# Designing a minibinder against a TIGR02444 family protein

A tryptophan, one helical turn from a histidine, marks one end of a largely helical site on this TIGR02444 family protein from Cellvibrionales, of which the sequence below may be one domain. Every structure and binding verdict here comes from computation, not experiment.

Target: MLISTDDFWSWALERYQNPRVRDLLLALQESDDIIILEVMFMAWLGSRELQLDHIVCEQLRDSISPWVNHVVKPLRQQRQIWSQDPDAEKLKSMMLAIELEAEHQLAELLCGAVATEVLHYDAVCVDSNLALLPELCRKPDVIKQLSDVFRG

Starting binder, 91 residues: MREELRELLEEFADEFLEALEEEDPEEAEEAREKLEGYWEGIDDPADLFTFVAEFLAAFLATNFAHFSLEAAEEKAEVALELIREARRRSR

Predicted complex (target, then binder):
């Protein structure tokens, strides 16, 4: 079964515009070093009744980690540095656009990593997918918060 | 396709090194050696896109401070076009 990057990307952009979604995800990125788009992907798959197992989740993480660590995070750090300079607003805006292209590529990597291994179930499985992530698996209250805000 | 993207990245790198050479010749030499290391690692299209993005991240993280704000903005415009072109060619 093939998963559409365009569908996931559109869903993620729409959901991230909700301040409750954005603020929770940003807080978790700071406190627990989550990969925001990975969390959103697990929730998106769950909302489409597509469940992963631990092996596929680990393979997914392994396939995206180089891109996240070598591209996304360094770009984010530079944007954050320039965000403190009031004269650098244009540069900050341009670096955010570059970071967004890198996030779009991350969506491609996520969708590509599970295109053949995702199992279909007959029920929504957002909580189960989120629980596969090591940053969240011992935080059921956070998983419920995420599931609630993504439902909207 | 890969060869065309590499040429664009080489043109960007040449422009960056030329500007850096005027301001800090020793830093320009170090950057040139670093870039040569990246070139030696390229051997397929998916790796080329990753390399382009890693080069841009390293460039922004380590070298932008050597440019004026206006020059950094100009280089960011080129970098944005390069990563968008890399994405277009890798698809």
């Amino acid at each position: 079964m093939l998963i559409s990057t365009d569908d996931f990307w559109s869903w993620a952009l729409e959901r991230y515009q909700n301040p409750r979604v954005r603020d929770l995800l940003l807080a978790l990125q700071e406190s627990d070093d989550i990969i925001i788009l990975e969390v959103m992907f697990m929730a998106w798959l769950g909302s489409r009744e597509l469940q992963l197992d631990h092996i596929v989740c680990e393979q997914l993480r392994d396939s995206i980690s180089p891109w996240v660590n070598h591209v996304v995070k360094p770009l984010r750090q530079q944007r954050q540095i320039w965000s403190q300079d009031p004269d650098a607003e244009k540069l900050k805006s341009m670096m955010l656009a570059i970071e967004l292209e890198a996030e779009h590529q991350l969506a491609e990597l996520l969708c590509g990593a599970v295109a053949t291994e995702v199992l279909h179930y007959d029920a929504v499985c957002v909580d189960s997918n989120l629980a596969l992530l090591p940053e969240l698996c011992r935080k059921p209250d956070v998983i419920k918060q995420l599931s609630d805000v993504f439902r909207g | 396709m890969r060869e065309e993207l590499r040429e664009l990245l080489e043109e960007f790198a040449d422009e960056f090194l030329e500007a850096l050479e005027e301001e800090d010749p020793e830093e320009a030499e170090e950057a040139r050696e670093k870039l040569e290391g990246y070139w030696e690692g390229i051997d397929d299209p998916a790796d080329l896109f990753t390399f382009v993005a890693e080069f841009l991240a390293a460039f922004l993280a380590t070298n932008f401070a050597h440019f004026s704000l206006e020059a950094a903005e100009e280089k960011a415009e080129v970098a944005l076009e390069l990563i968008r072109e890399a994405r277009r060619r890798s698809r």

The binder's helix 3 lies along the target's Trp67, His70 and Val71, while helix 4 runs from the target's Asp87 to Glu108. Substituted residues always belong to the binder, and their partners to the target.

## 1. Phe49Val + Ala53Glu + Asn63Asp

In helix 3, Phe49 lies against Trp67 and Gln105, and Ala53 against Trp67; Asn63, in a loop, has no lasting partner. The modelled interface improves, making this the running best. Val49 keeps Trp67, Glu53 hydrogen-bonds to His70 and touches Val71, and Asp63 stays free. The binder's Phe59 also gains Met95, and its Leu60 gains Pro74 and Leu75. Helix 3 may be better seated, but no single substitution can take the credit.

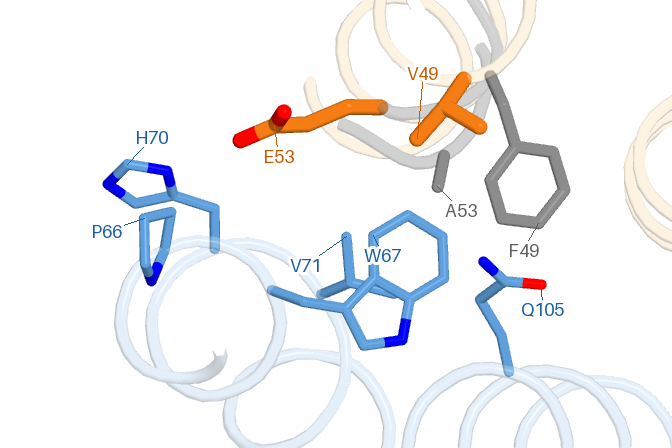
Ala53Glu and Phe49Val near Trp67, His70, Val71 and Gln105, with old side chains gray, new ones orange and target residues blue. Dashes in these pictures mark polar contacts in a single prediction; the description keeps to bonds found in a majority of the models.

## 2. Arg84Leu

Arg84, in helix 4, forms a salt bridge with Glu101. The predicted effect is strongly negative, and no reliable pose emerges. Leucine cannot pair with a carboxylate, which suggests that this bridge helps anchor the helix.

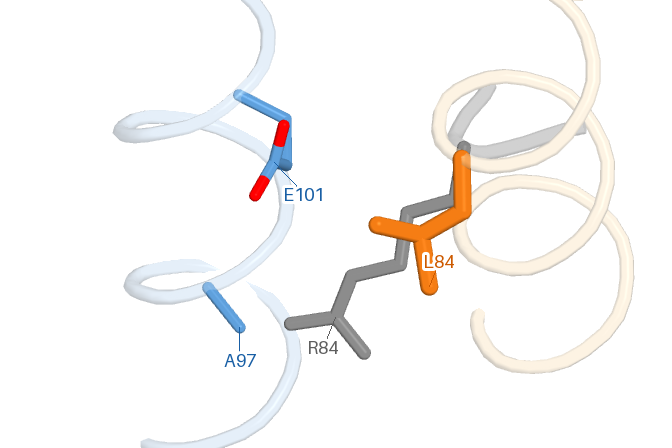
Arg84Leu beside the target's Ala97 and Glu101.

## 3. Ala72Lys

Ala72, earlier in helix 4, touches Leu91. The modelled interface improves, and the lysine is carried forward. It reaches Trp82 as well as Leu91, while the binder's Leu69 also picks up Leu91. Lysine's long hydrocarbon stem probably covers surface that a methyl group cannot reach.

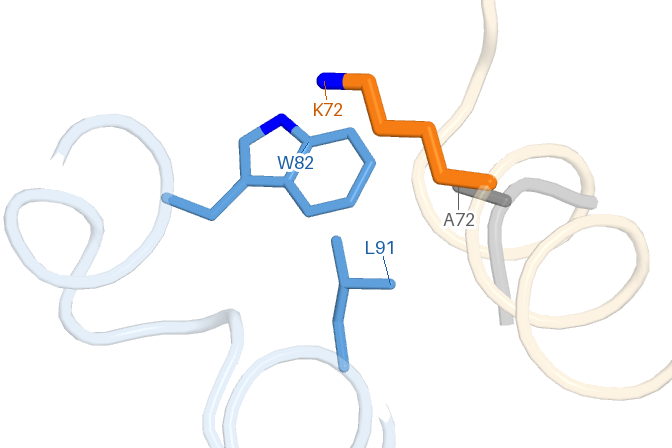
Ala72Lys with the target's Trp82 and Leu91.

## 4. Leu56Gln + Leu80Asp + Arg84Glu

Leu56 in helix 3 rests on Val71, Leu80 in helix 4 covers Ala97 and Ile98, and Arg84 pairs with Glu101. The modelled interface deteriorates sharply, leaving no trustworthy pose. Two nonpolar contacts turn polar and two acids arrive near Glu101; any of these could be responsible.

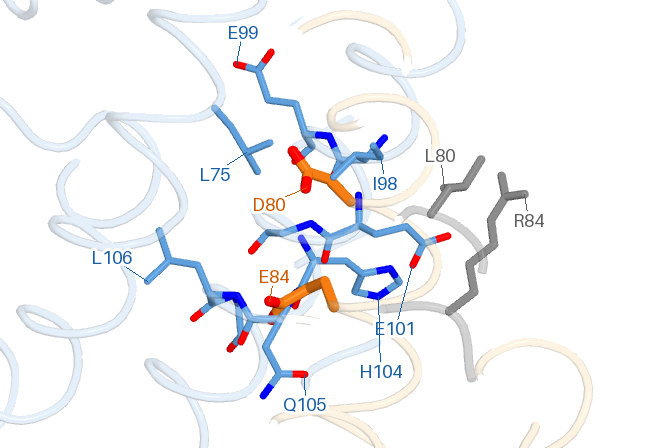
Leu80Asp and Arg84Glu, overlaid on the earlier pose, near the target's Ile98, Glu101 and His104.

## 5. Glu53Gln + Leu56Met + Arg84Ala

Glu53 touches Trp67 and hydrogen-bonds to His70, Leu56 meets Val71, and Arg84 bridges to Glu101. Together the substitutions have a large negative predicted effect. Gln53 keeps Trp67 without the hydrogen bond, Met56 adds Leu75, and Ala84 scarcely reaches Glu101. Given trial 2, the missing salt bridge is the leading suspect.

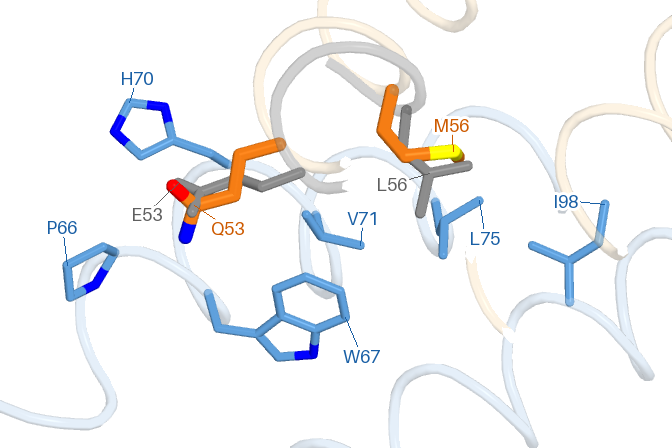
Glu53Gln and Leu56Met among the target's Trp67, His70, Val71 and Leu75.

## 6. Pro45Asp + Leu69Glu + Lys72Ala

Pro45 in helix 3 has no regular partner; in helix 4, Leu69 contacts Ala88 and Leu91, and Lys72 contacts Trp82 and Leu91. The modelled interface deteriorates badly, and the binder cannot be placed with confidence. Earlier designs docked with Ala72, so that reversion is unlikely to explain everything. Glu69 plausibly contributes, putting a charge on nonpolar surface near the target's Asp87.

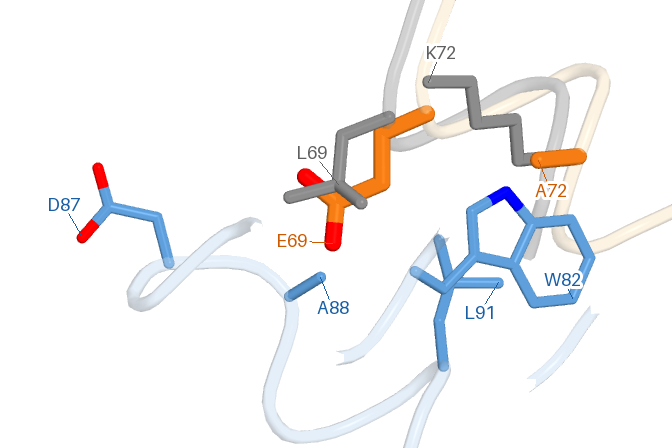
Leu69Glu and Lys72Ala near the target's Trp82, Asp87, Ala88 and Leu91.

## 7. Phe64Tyr

Phe64, in the loop between helices 3 and 4, lies against Gln78 and Trp82. The predicted effect is positive, and Tyr64 joins the running best. Yet it only grazes Trp82. The binder's Glu53 gains Pro66 and His70 and its Val49 meets Trp67, while contacts with Met94 and Met95 are lost. These shifts offer no clear explanation.

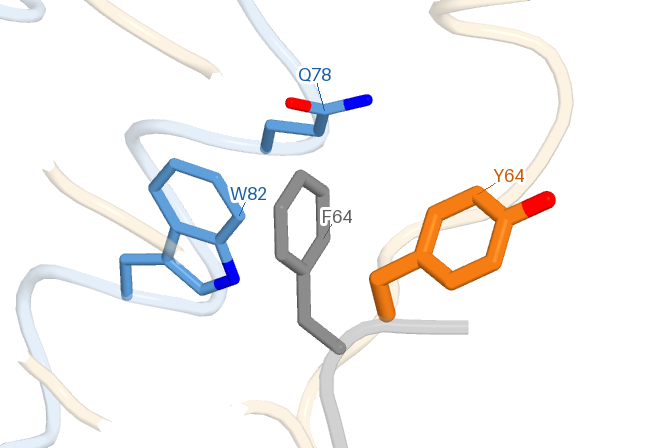
Phe64Tyr beside the target's Gln78 and Trp82.

## 8. Ser90Lys

The binder's Ser90, at the end of helix 4, just brushes Gln105. The modelled interface deteriorates, so serine stays. Lys90 does form a salt bridge with Glu108, but the binder's Glu73 loses its bridge to the target's own Lys90, and helix 3 contacts reshuffle. The new ion pair may not repay those changes.

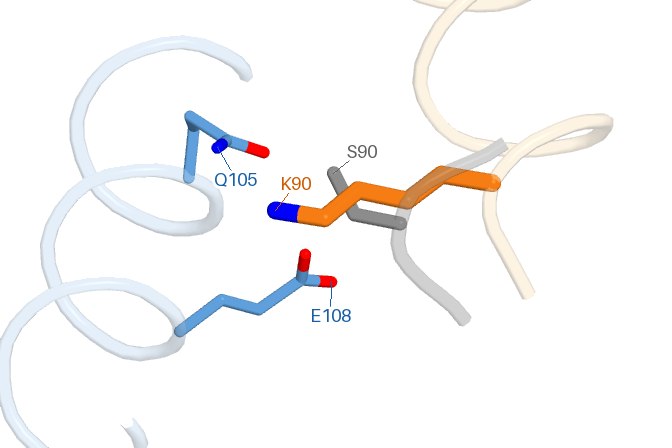
Ser90Lys with the target's Gln105 and Glu108.

## 9. Ala46Lys

Ala46, early in helix 3, makes no persistent contact with the target. The predicted effect is essentially neutral, and the running best stands. Lys46 finds no partner either, as suits a position outside the interface.

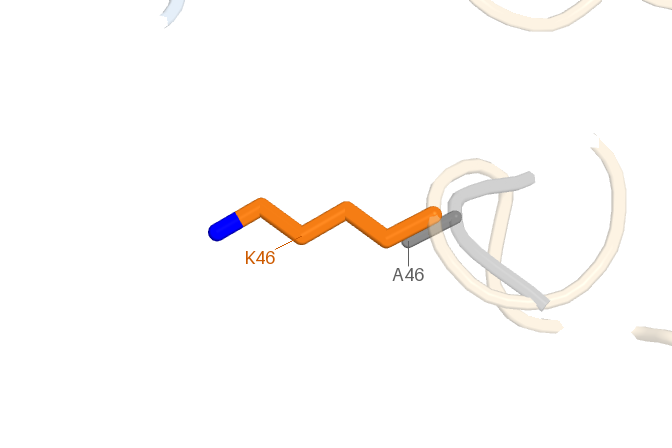
Ala46Lys, with no target residue near enough to draw.

## 10. Arg32Lys

Arg32 sits in helix 2, without a steady partner on the target. The predicted effect is negative, and arginine is retained. Lys32 keeps the charge and likewise stays clear of the target, so the contacts do not explain this result.

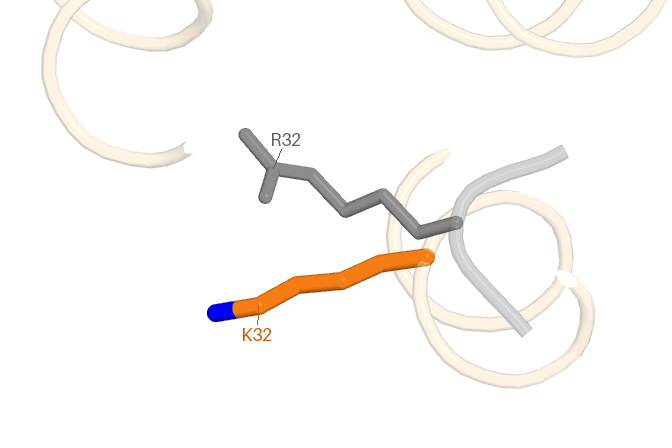
Arg32Lys, with no target residue within drawing range.

## 11. Asp63His + Lys72Tyr + Arg91Gln

Asp63 by now touches Ile81, Lys72 lies on Trp82 and Leu91, and the terminal Arg91 skims Glu108. The modelled interface deteriorates markedly. His63 loses Ile81, Tyr72 keeps both partners, and Gln91 hydrogen-bonds to Glu108. The binder's Tyr64 gains a hydrogen bond to Asp85, while its Leu80 loses Glu101. Removing three charges may matter, but the substitutions cannot be separated.

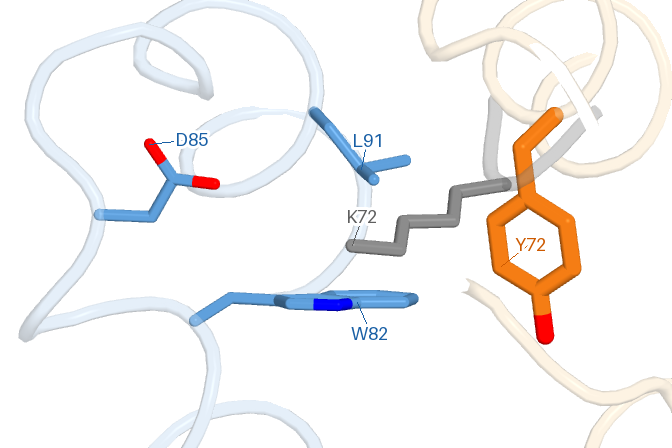
Lys72Tyr near the target's Trp82, Asp85 and Leu91.

## 12. Leu60Phe

Leu60, in helix 3, fits against Pro74 and Leu75, with a backbone hydrogen bond to Gln78. Here the predicted effect is strongly negative. Phe60 contacts Leu75, Gln78 and Met95, but gives up Pro74 and the hydrogen bond. The ring is probably too bulky to sit where leucine does.

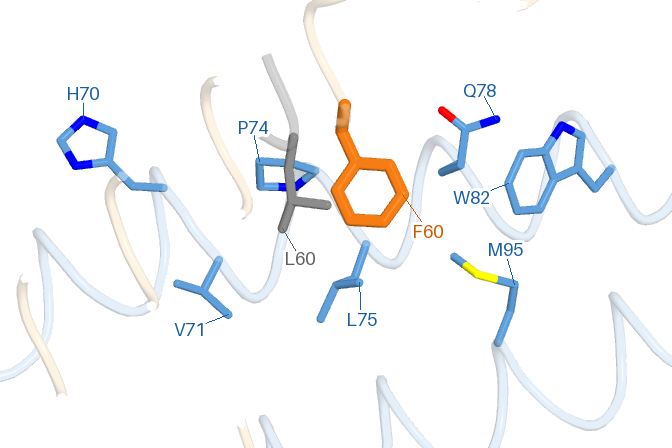
Leu60Phe among the target's Pro74, Leu75, Gln78 and Met95.

## 13. Trp39Leu + Ala57Val + Ser90Lys

Trp39 in helix 2 has no stable target contact, Ala57 in helix 3 touches His70, and Ser90 brushes Gln105. The modelled interface improves, and all three are carried forward. Leu39 remains free, Val57 hardly touches His70, and Lys90 bridges to Glu108. The binder's Phe59 gains Trp82 and Met95 and its Leu69 gains Asp87, while some packing on Pro66 and Trp67 disappears. Since Ser90Lys alone was unfavorable, the gain appears to need one or both companions.

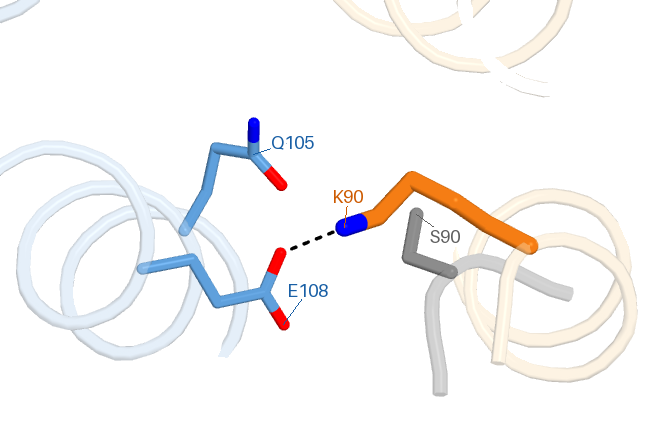
Ser90Lys near the target's Gln105 and Glu108, with the old binder overlaid on the new pose.

## 14. Phe59Trp + Leu60Tyr + Ala76Met

Phe59 contacts Trp82 and Met95, Leu60 contacts Pro74, Leu75 and Gln78, and Ala76 in helix 4 meets Met94. A large negative effect is predicted. Trp59 loses its partners, Tyr60 trades Pro74 and Leu75 for Trp82 and Met95, and Met76 spreads onto Met95 and Ile98. The binder's Arg84 also stops packing against Glu101. Three larger side chains probably crowd the interface, echoing trial 12.

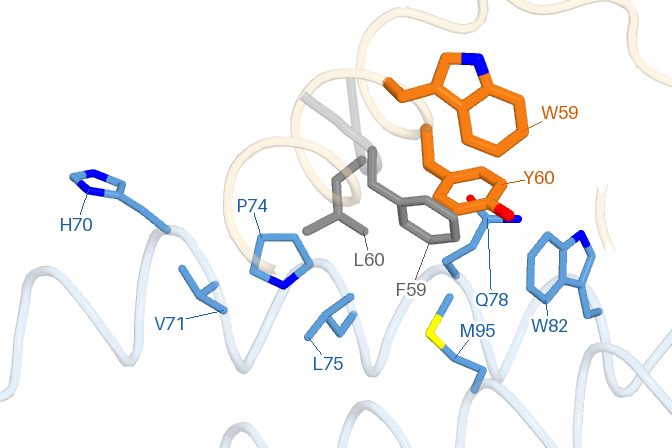
Leu60Tyr and Phe59Trp near the target's Pro74, Leu75, Gln78, Trp82 and Met95.

## 15. Leu80His

Leu80 covers Ala97 and Ile98 from the middle of helix 4. The modelled interface deteriorates severely, with no dependable pose. A polar ring presumably suits this aliphatic patch poorly, consistent with the result for aspartate in trial 4.

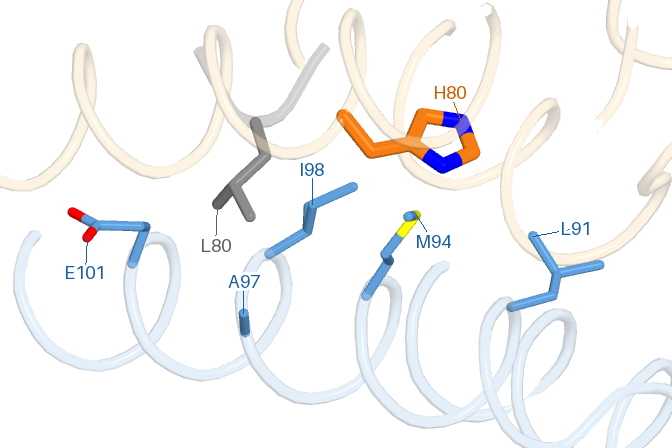
Leu80His, overlaid on the earlier pose, near the target's Met94, Ala97, Ile98 and Glu101.

## 16. Ala46Lys + Ala58Ile + Val78Phe

Ala46 and Ala58 in helix 3 and Val78 in helix 4 all lack regular target contacts. The predicted effect is heavily negative. None of the replacements engages the target; elsewhere the binder's Phe59 loses Trp82, while its Val52 gains Trp67 and its Glu53 hydrogen-bonds to His70. Ala46Lys alone was neutral, so the added bulk at 58 or 78 may disturb the binder's own packing.

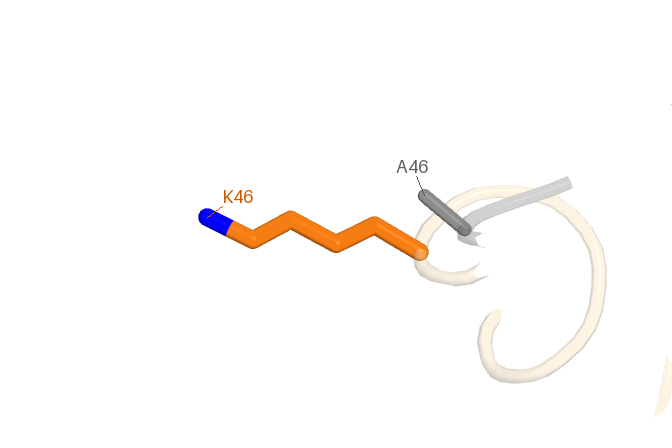
Ala46Lys, with no target residue close enough to show.

## What the target wants

The best design comes from trial 13, and its confidently modelled interface is far better than the starting one. It carries Trp39Leu + Phe49Val + Ala53Glu + Ala57Val + Asn63Asp + Phe64Tyr + Ala72Lys + Ser90Lys.

Final binder: MREELRELLEEFADEFLEALEEEDPEEAEEAREKLEGYLEGIDDPADLVTFVEEFLVAFLATDYAHFSLEAKEEKAEVALELIREARRRKR

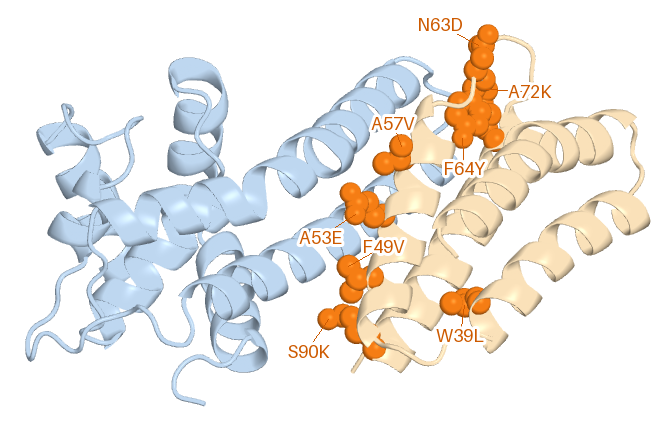
The final complex, with the target pale blue, the binder pale orange and side chains that differ from the start as orange spheres.

The predictions favor a nonpolar centre bordered by charge. The best-supported binder positions are Leu60 against Pro74, Leu75 and Gln78; Leu80 against Ala97 and Ile98; and Arg84 paired with Glu101. A long side chain, Lys72, helps cover Trp82 and Leu91, and the loop prefers Tyr64 to phenylalanine.

Glu53 on Trp67 and the nonpolar Leu56, Phe59, Leu69 and Ala76 also carry the interface, though none was varied alone. The binder's Arg87, never substituted, pairs with Glu101 and Glu108, and its Lys90 adds a bridge whose value depends on context.

The predictions argue against aromatic rings at 60, polar residues at 80 and losing the positive charge at 84. They also counsel care with positions that never touch the target, and against assuming that an extra contact makes a better design.